Designing a minibinder against an Achromobacter recombinase

A methionine stands out from one helix of this Achromobacter recombinase, in a nonpolar patch bordered by charged residues. The starting binder has three helices and lays its second and third across that patch. All structures and binding effects described here are predicted by computation, and none is measured.

Target sequence: MKGKPRTAVERRFHDLLCSVVGCAACRFGHSVVTHHVSVHHMRGRTRPGVQFFVLPLCAGHHQKGTGASWMKSVHEDKAEFVTRYGTQEHLLRLCVMFVLARGHNVPDAALCAAGIDPQVAAAALAMRQEGEGGAS

Starting binder: MSEKSRLLERFLARMRRYEQIKVDRGLRPVPDDPPVERLLARLERGMREFERMLERMVERGHSDRDLESFLVVFMVFLEDQLEEFRRRQ

A model of the two together, with the target as the first chain:
């Protein structure tokens, strides 16, 4: 039996990653924003807690054989992916910090999965408030 | 150190590009446009607060990973301020 269905908390976290960050490799590795992404599970799908060990990736960075030649896909060649974009854990940390910096809270389990100190998370949210208002 | 250095280099490159955009658009030394003046003021406040937060994190013994992550936060802040400015033009 595979693991339980996603909780509402897990689903909201995945939706935040996909809508706010978009493809992590495009954003952090190529300075390009794309939101045509799917959720990549870093630790498979059957172990407890796996839904917080995820990356939003476009098809070119997620799946084999769909991207331009300059893209490194995590499923095609993980070593090349890590060389180009950093470890998956590093990218998850950047994704969660990015979401916080855009003014969205994340569940404590996501902070734990990303290895983010709660004081650092609080500082990221406070930094948003120092800006005079990009909110619309 | 090398990851921190690369992130800092990207941060500084964005700041240099940003200064060049201000020069190209005549934003300095002619800040007679209130939206531009507000943008510059927000950027200066953010930079000072970012430096204070980094100093506090170093004093508290935060890891290199924590510092690197926080640099990404400031890059997001800069991008958001630029996007807001462009949207209102």
């Amino acid at each position: 039996m595979k693991g339980k269905p996603r909780t509402a908390v897990e689903r909201r976290f995945h939706d935040l990653l996909c809508s706010v960050v978009g493809c992590a490799a495009c954003r952090f590795g190529h300075s390009v924003v794309t939101h045509h992404v799917s959720v990549h599970h870093m630790r498979g799908r059957t172990r407890p807690g796996v839904q917080f060990f995820v990356l939003p990736l476009c098809a070119g960075h997620h799946q084999k054989g769909t991207g331009a030649s300059w893209m490194k896909s995590v499923h095609e060649d993980k070593a090349e992916f890590v060389t180009r974009y950093g470890t998956q854990e590093h990218l998850l940390r950047l994704c969660v910090m990015f979401v916080l910096a855009r003014g969205h809270n994340v569940p404590d389990a996501a902070l734990c999965a990303a290895g983010i100190d709660p004081q650092v998370a609080a500082a990221a949210l406070a930094m948003r408030q120092e800006g005079e208002g990009g909110a619309s | 150190m090398s990851e921190k250095s690369r992130l800092l280099e990207r941060f500084l490159a964005r700041m240099r590009r940003y200064e060049q955009i201000k020069v190209d658009r005549g934003l300095r030394p002619v800040p007679d446009d209130p939206p531009v003046e507000r943008l510059l003021a927000r950027l200066e406040r953010g930079m000072r607060e970012f430096e204070r937060m980094l100093e506090r994190m170093v004093e508290r013994g935060h890891s290199d990973r924590d510092l690197e992550s926080f640099l990404v936060v400031f890059m997001v802040f800069l991008e958001d301020q630029l996007e807001e400015f462009r949207r209102r033009q």

That methionine is the target's M127. Mutations are always in the binder, and each mutant is made from and compared with the reference, the best design so far.

What does F50L/S69P do? F50 in helix 2 grazes target M127, while S69 in helix 3 hydrogen-bonds to target R93 and rests against it and M97.

Result: The pair is predicted to impair binding, and the mutant cannot be placed reliably. Proline lacks serine's hydroxyl and tends to break helices, making it the likelier culprit.

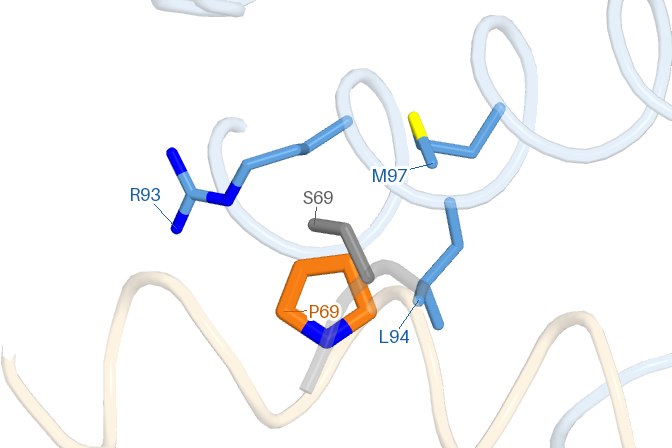
S69P beside target R93, L94 and M97, with the old side chain gray, the new one orange and target residues blue. Each close-up shows one of several predicted models, with close polar atoms joined by dashes; some don't hold up in repeat predictions, and the text doesn't count them.

How does H62D/F77M fare? H62, in a loop, brushes target D117, Q119 and V120, and F77 in helix 3 lies against target M127 and G131.

Result: Predicted affinity falls, with no dependable pose. Aspartate may be repelled by D117, and methionine may cover the patch less well than a ring.

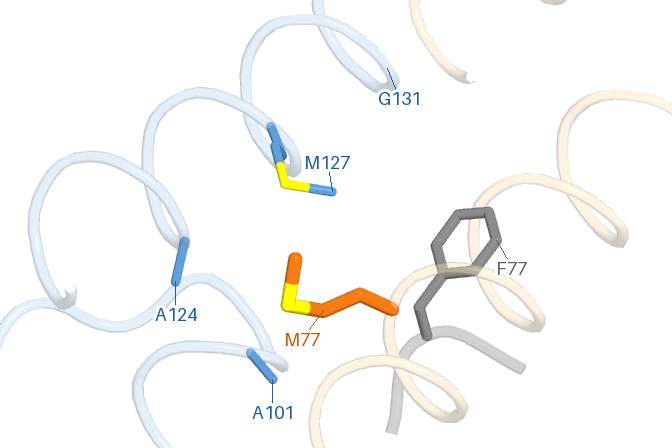
F77M with target A101, A124, M127 and G131.

What about E49R/M57F/R65S? In helix 2, E49 faces the like charge of target E130 and M57 touches target V120. R65 in helix 3 meets another like charge, target R93.

Result: This is a predicted gain, and the mutant becomes the reference. R49 forms a salt bridge with E130 and touches M127, F57 covers target V120 and A123, and S65 hydrogen-bonds to R93, though binder S69 loses its bond there. Relieved repulsion and broader packing plausibly share the credit.

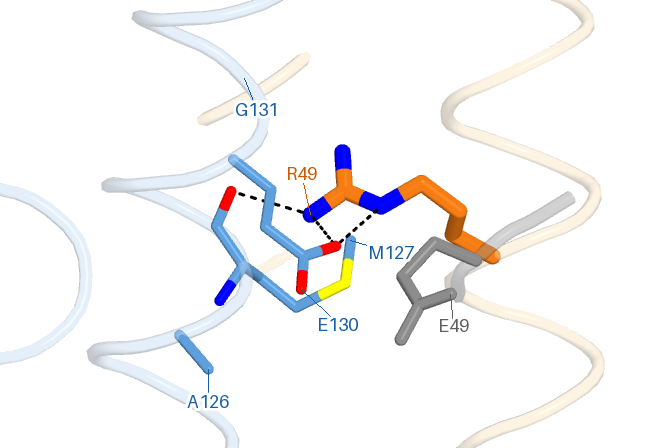
E49R with target A126, M127, E130 and G131.

What happens with H62F/D66S/S69D? H62 now leans on target D117, while D66 and S69 in helix 3 touch target V120 and R93 respectively.

Result: The predicted loss is large, and no trustworthy pose emerges. Aspartate might seem to suit R93, but position 69 also lies near the target's nonpolar L94 and M97, where a charge could be costly.

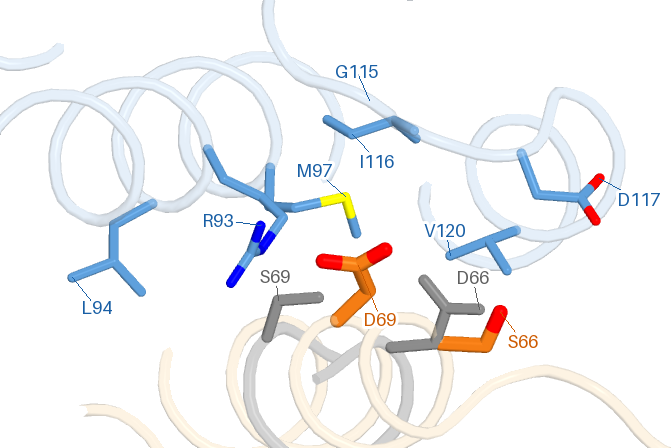
S69D and D66S with target residues including R93, M97, D117 and V120.

And R49Y/M53I/D66K? R49 pairs with target E130, M53 in helix 2 contacts target A123, and D66 contacts target V120.

Result: Predicted affinity drops sharply, leaving the binder's position uncertain. Tyrosine cannot keep the salt bridge, and branched isoleucine may fit worse than flexible methionine.

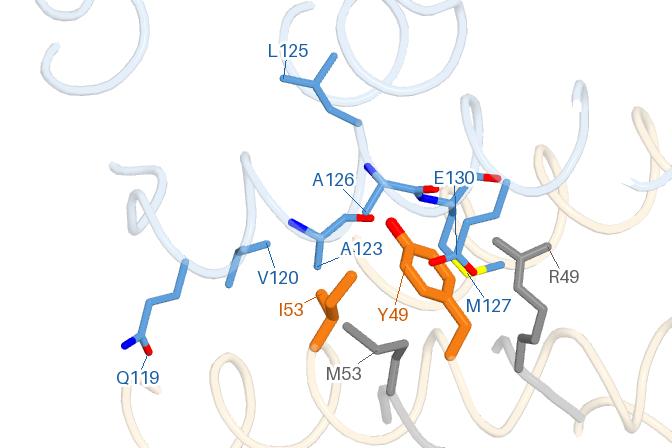
R49Y and M53I, laid onto the reference pose, with target residues including A123, M127 and E130.

What comes of F50H/D80E? F50 only skims target M127, and D80 in helix 3 forms salt bridges with target R102 and R128.

Result: The mutations are predicted to improve binding greatly, and both are carried forward. H50 and binder F70 now press on M127, and E80 keeps the salt bridges. Glutamate's extra reach may suit the arginines, but its effect cannot be separated from the tighter packing.

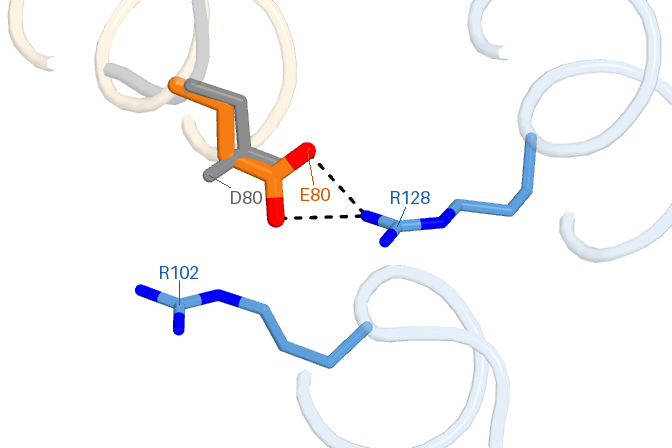
D80E with target R102 and R128.

What does E3T/E51A/R86D change? The old residues lie in helices 1, 2 and 3 respectively, and none has lasting contact with the target.

Result: Predicted affinity rises, giving a new reference. The pose shifts, and T3 settles against target F28 and hydrogen-bonds to the backbone of target Y85. Binder R10 bonds to the backbone of target R27 and F57 reaches target Q119, while A51 and D86 stay clear. Engaging helix 1 probably helps, even though binder R6 now approaches the like charge of target R84.

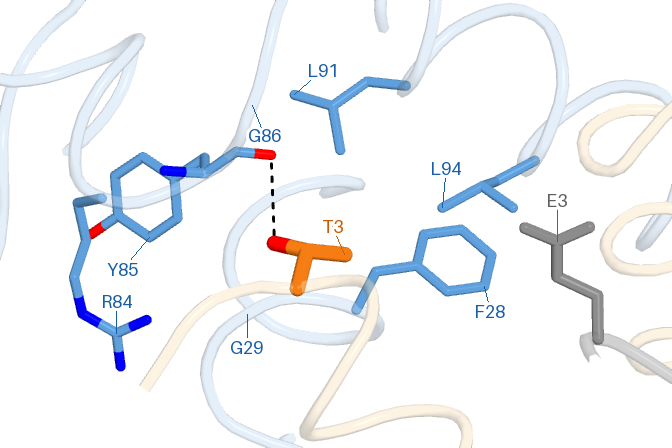
E3T, with the old binder laid onto the new pose, near target residues including F28, R84 and Y85.

How does L40W/H62Y compare? L40 in helix 2 has no stable target contact, and H62 now touches and hydrogen-bonds to target Q119.

Result: A large predicted loss follows. W40 still makes no steady contact, Y62 moves onto target V120, and the pose shifts, breaking binder R10's bond to target R27. Either larger ring could be displacing the binder.

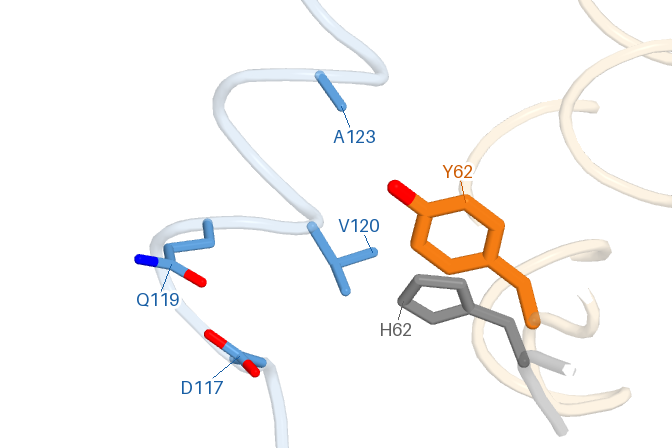
H62Y with target D117, Q119, V120 and A123.

What is the effect of R10E/D66L/E80S? R10 in helix 1 bonds to the backbone of target R27, D66 sits by target V120 and the like-charged D117, and E80 pairs with target R102 and R128.

Result: The combination is predicted to impair binding severely, and no pose is convincing. Losing R10's hydrogen bond and E80's charge probably outweighs any relief near D117.

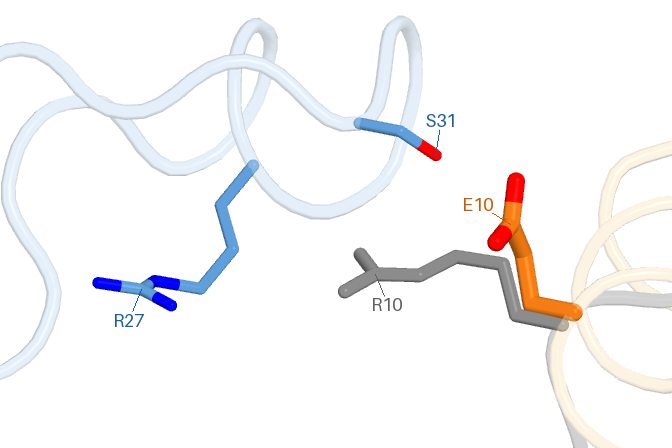
R10E, laid onto the reference pose, with target R27 and S31.

Where does R60H/F70S/E80D lead? R60 in helix 2 grazes target Q119, F70 in helix 3 covers target A123 and M127, and E80 bridges target R102 and R128.

Result: Predicted affinity falls steeply, without a reliable pose. Aspartate reached both arginines in earlier designs, so suspicion falls more on trading F70's nonpolar ring for a small polar group, although the shorter acid may contribute.

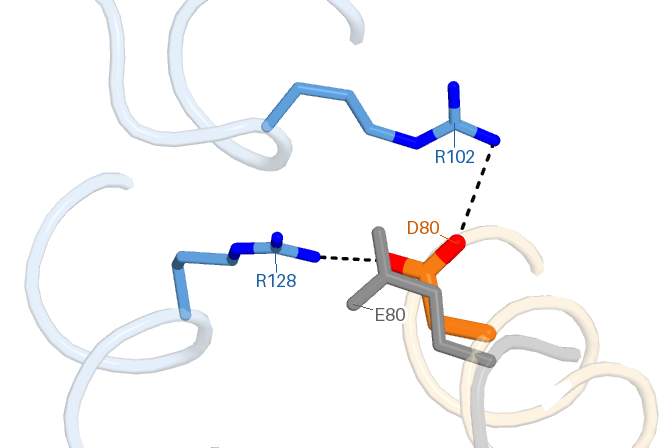
E80D with target R102 and R128.

What about R6D/F57L/E80A? R6 in helix 1 bonds to the backbone of target G29 near R84, F57 spans target Q119, V120 and A123, and E80 pairs with target R102 and R128.

Result: This brings a heavy predicted loss. None of the new side chains holds a steady contact, and binder E68 lets go of target H90. Removing both a packing ring and the salt bridges likely loosens the interface.

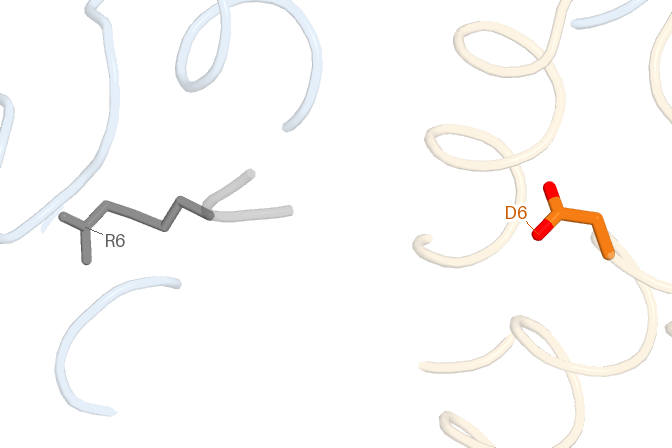
R6D, with the old binder laid onto the new pose and no target residue near enough to draw.

How does R6N/H62N fare? R6 rests on target G29 and bonds to its backbone, and H62 bonds to target Q119.

Result: Predicted binding is essentially unchanged, and the reference stays. N6 only brushes target F28 and G29, and N62 target D117. The lost hydrogen bonds seem dispensable, unless removing the repulsion from target R84 offsets them.

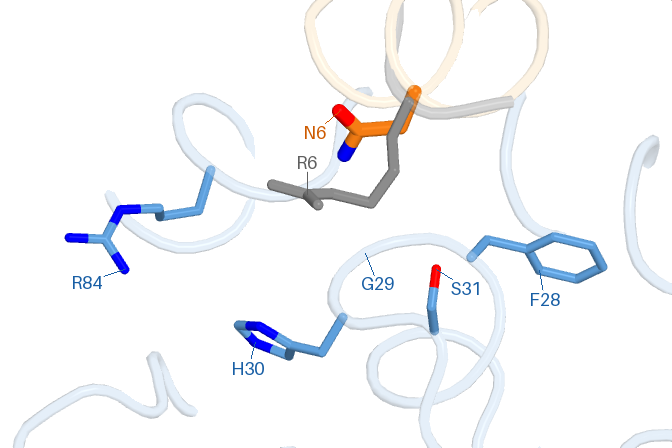
R6N with target F28, G29, H30, S31 and R84.

What happens with R60A/H62Y? R60 lightly touches target Q119, the residue to which H62 hydrogen-bonds.

Result: The mutant is predicted to bind far more weakly. A60 has no steady contact, while Y62 bonds to Q119 and lies against target D117 and V120. Binder F57 loses Q119, and binder S65 its backbone bond to target R93. Y62's own contacts do not explain the drop, but the losses with both tyrosine mutants and with phenylalanine suggest that a larger ring fits poorly here.

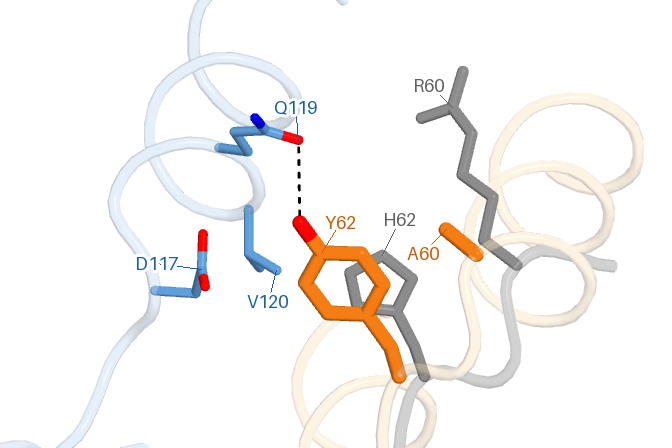
H62Y and R60A with target D117, Q119 and V120.

What does T3S/F57M do? T3 touches target F28 and bonds to the backbone of target Y85, while F57 covers target Q119, V120 and A123.

Result: Predicted affinity declines. S3 keeps the hydrogen bond but packs against Y85 in place of F28, M57 scarcely reaches V120, and binder H62 leaves Q119. Threonine's methyl and phenylalanine's ring may each supply useful nonpolar surface.

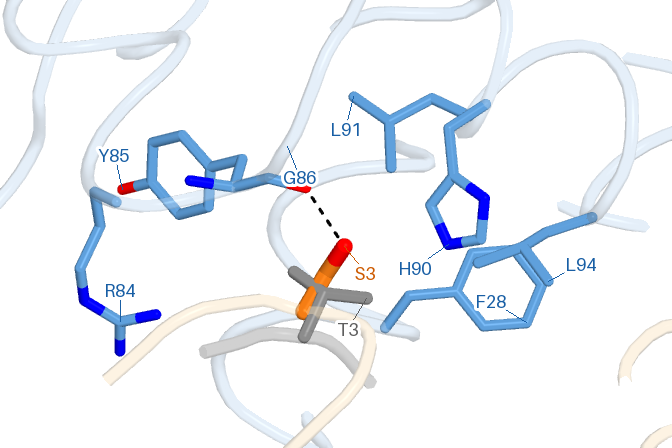
T3S with target residues including F28, Y85 and L91.

And F57P/S65D/V73I? F57 lies over target Q119, V120 and A123, the backbone of S65 bonds to target R93, and V73 in helix 3 nestles among target A101, A124 and M127.

Result: The predicted loss is large, and the pose is unresolved. Proline removes the ring and probably distorts helix 2, while isoleucine may crowd valine's niche.

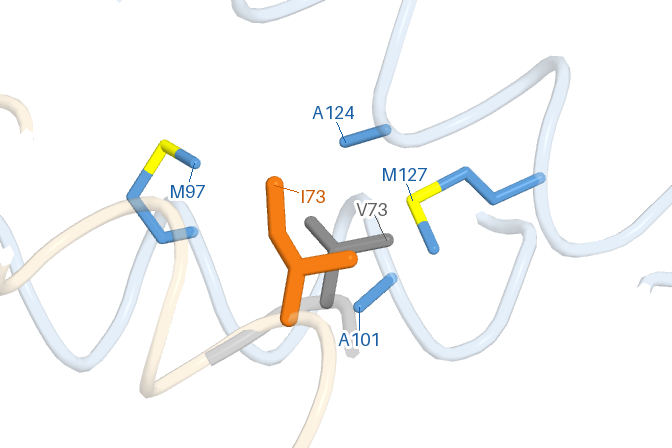
V73I with target M97, A101, A124 and M127.

What comes of R49Q/F57K/V73P? R49 pairs with target E130, F57 covers target Q119, V120 and A123, and V73 meets target A101, A124 and M127.

Result: These mutations are predicted to impair binding greatly, with no credible pose. Glutamine gives up the salt bridge, lysine brings charge to a mostly nonpolar spot, and proline likely disrupts helix 3. Any of them could be responsible.

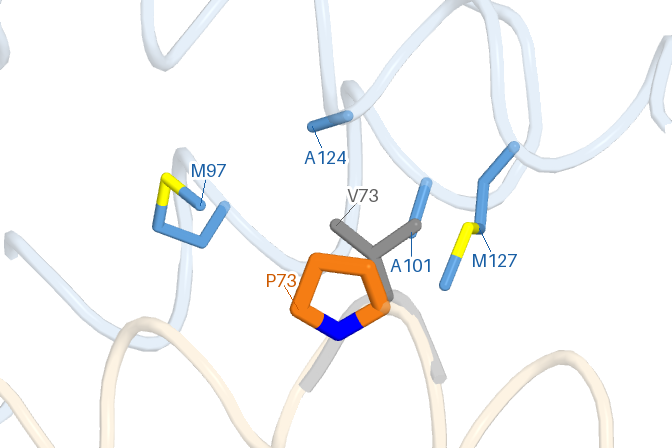
V73P with target M97, A101, A124 and M127.

The best design overall carries E3T/E49R/F50H/E51A/M57F/R65S/D80E/R86D. It is predicted to bind far better than the start, and its interface is modelled with confidence.

Final binder: MSTKSRLLERFLARMRRYEQIKVDRGLRPVPDDPPVERLLARLERGMRRHARMLERFVERGHSDSDLESFLVVFMVFLEEQLEEFDRRQ

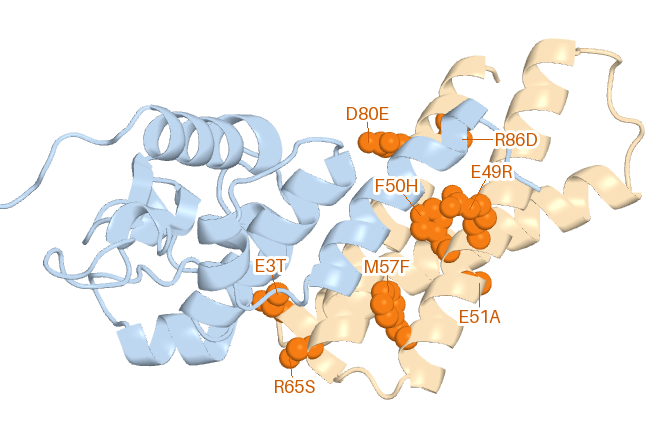
The final complex, with the target pale blue, the binder pale orange and side chains that differ from the start as orange spheres.

What does this target want from a binder? Every mutant combines mutations, so individual preferences are inferred. The predictions favor close packing over target V120, A123 and M127, supplied by binder H50, M53, F57 and F70. Compact valines at binder positions 72, 73 and 76 cover the neighboring surface around target M97, F98 and A101.

Around that core they favor complementary charge, with binder R49 facing target E130, E80 facing target R102 and R128, and E68 facing target R93, beside which small serines suit binder positions 65 and 69. Binder T3 and R10 extend the interface to target F28, Y85 and R27, and modest polar side chains appear tolerated at binder positions 6 and 62.

The predictions argue against prolines in the contacting helices, larger rings at 62, replacing the phenylalanines at 57 and 70, and removing the charges at 49 and 80.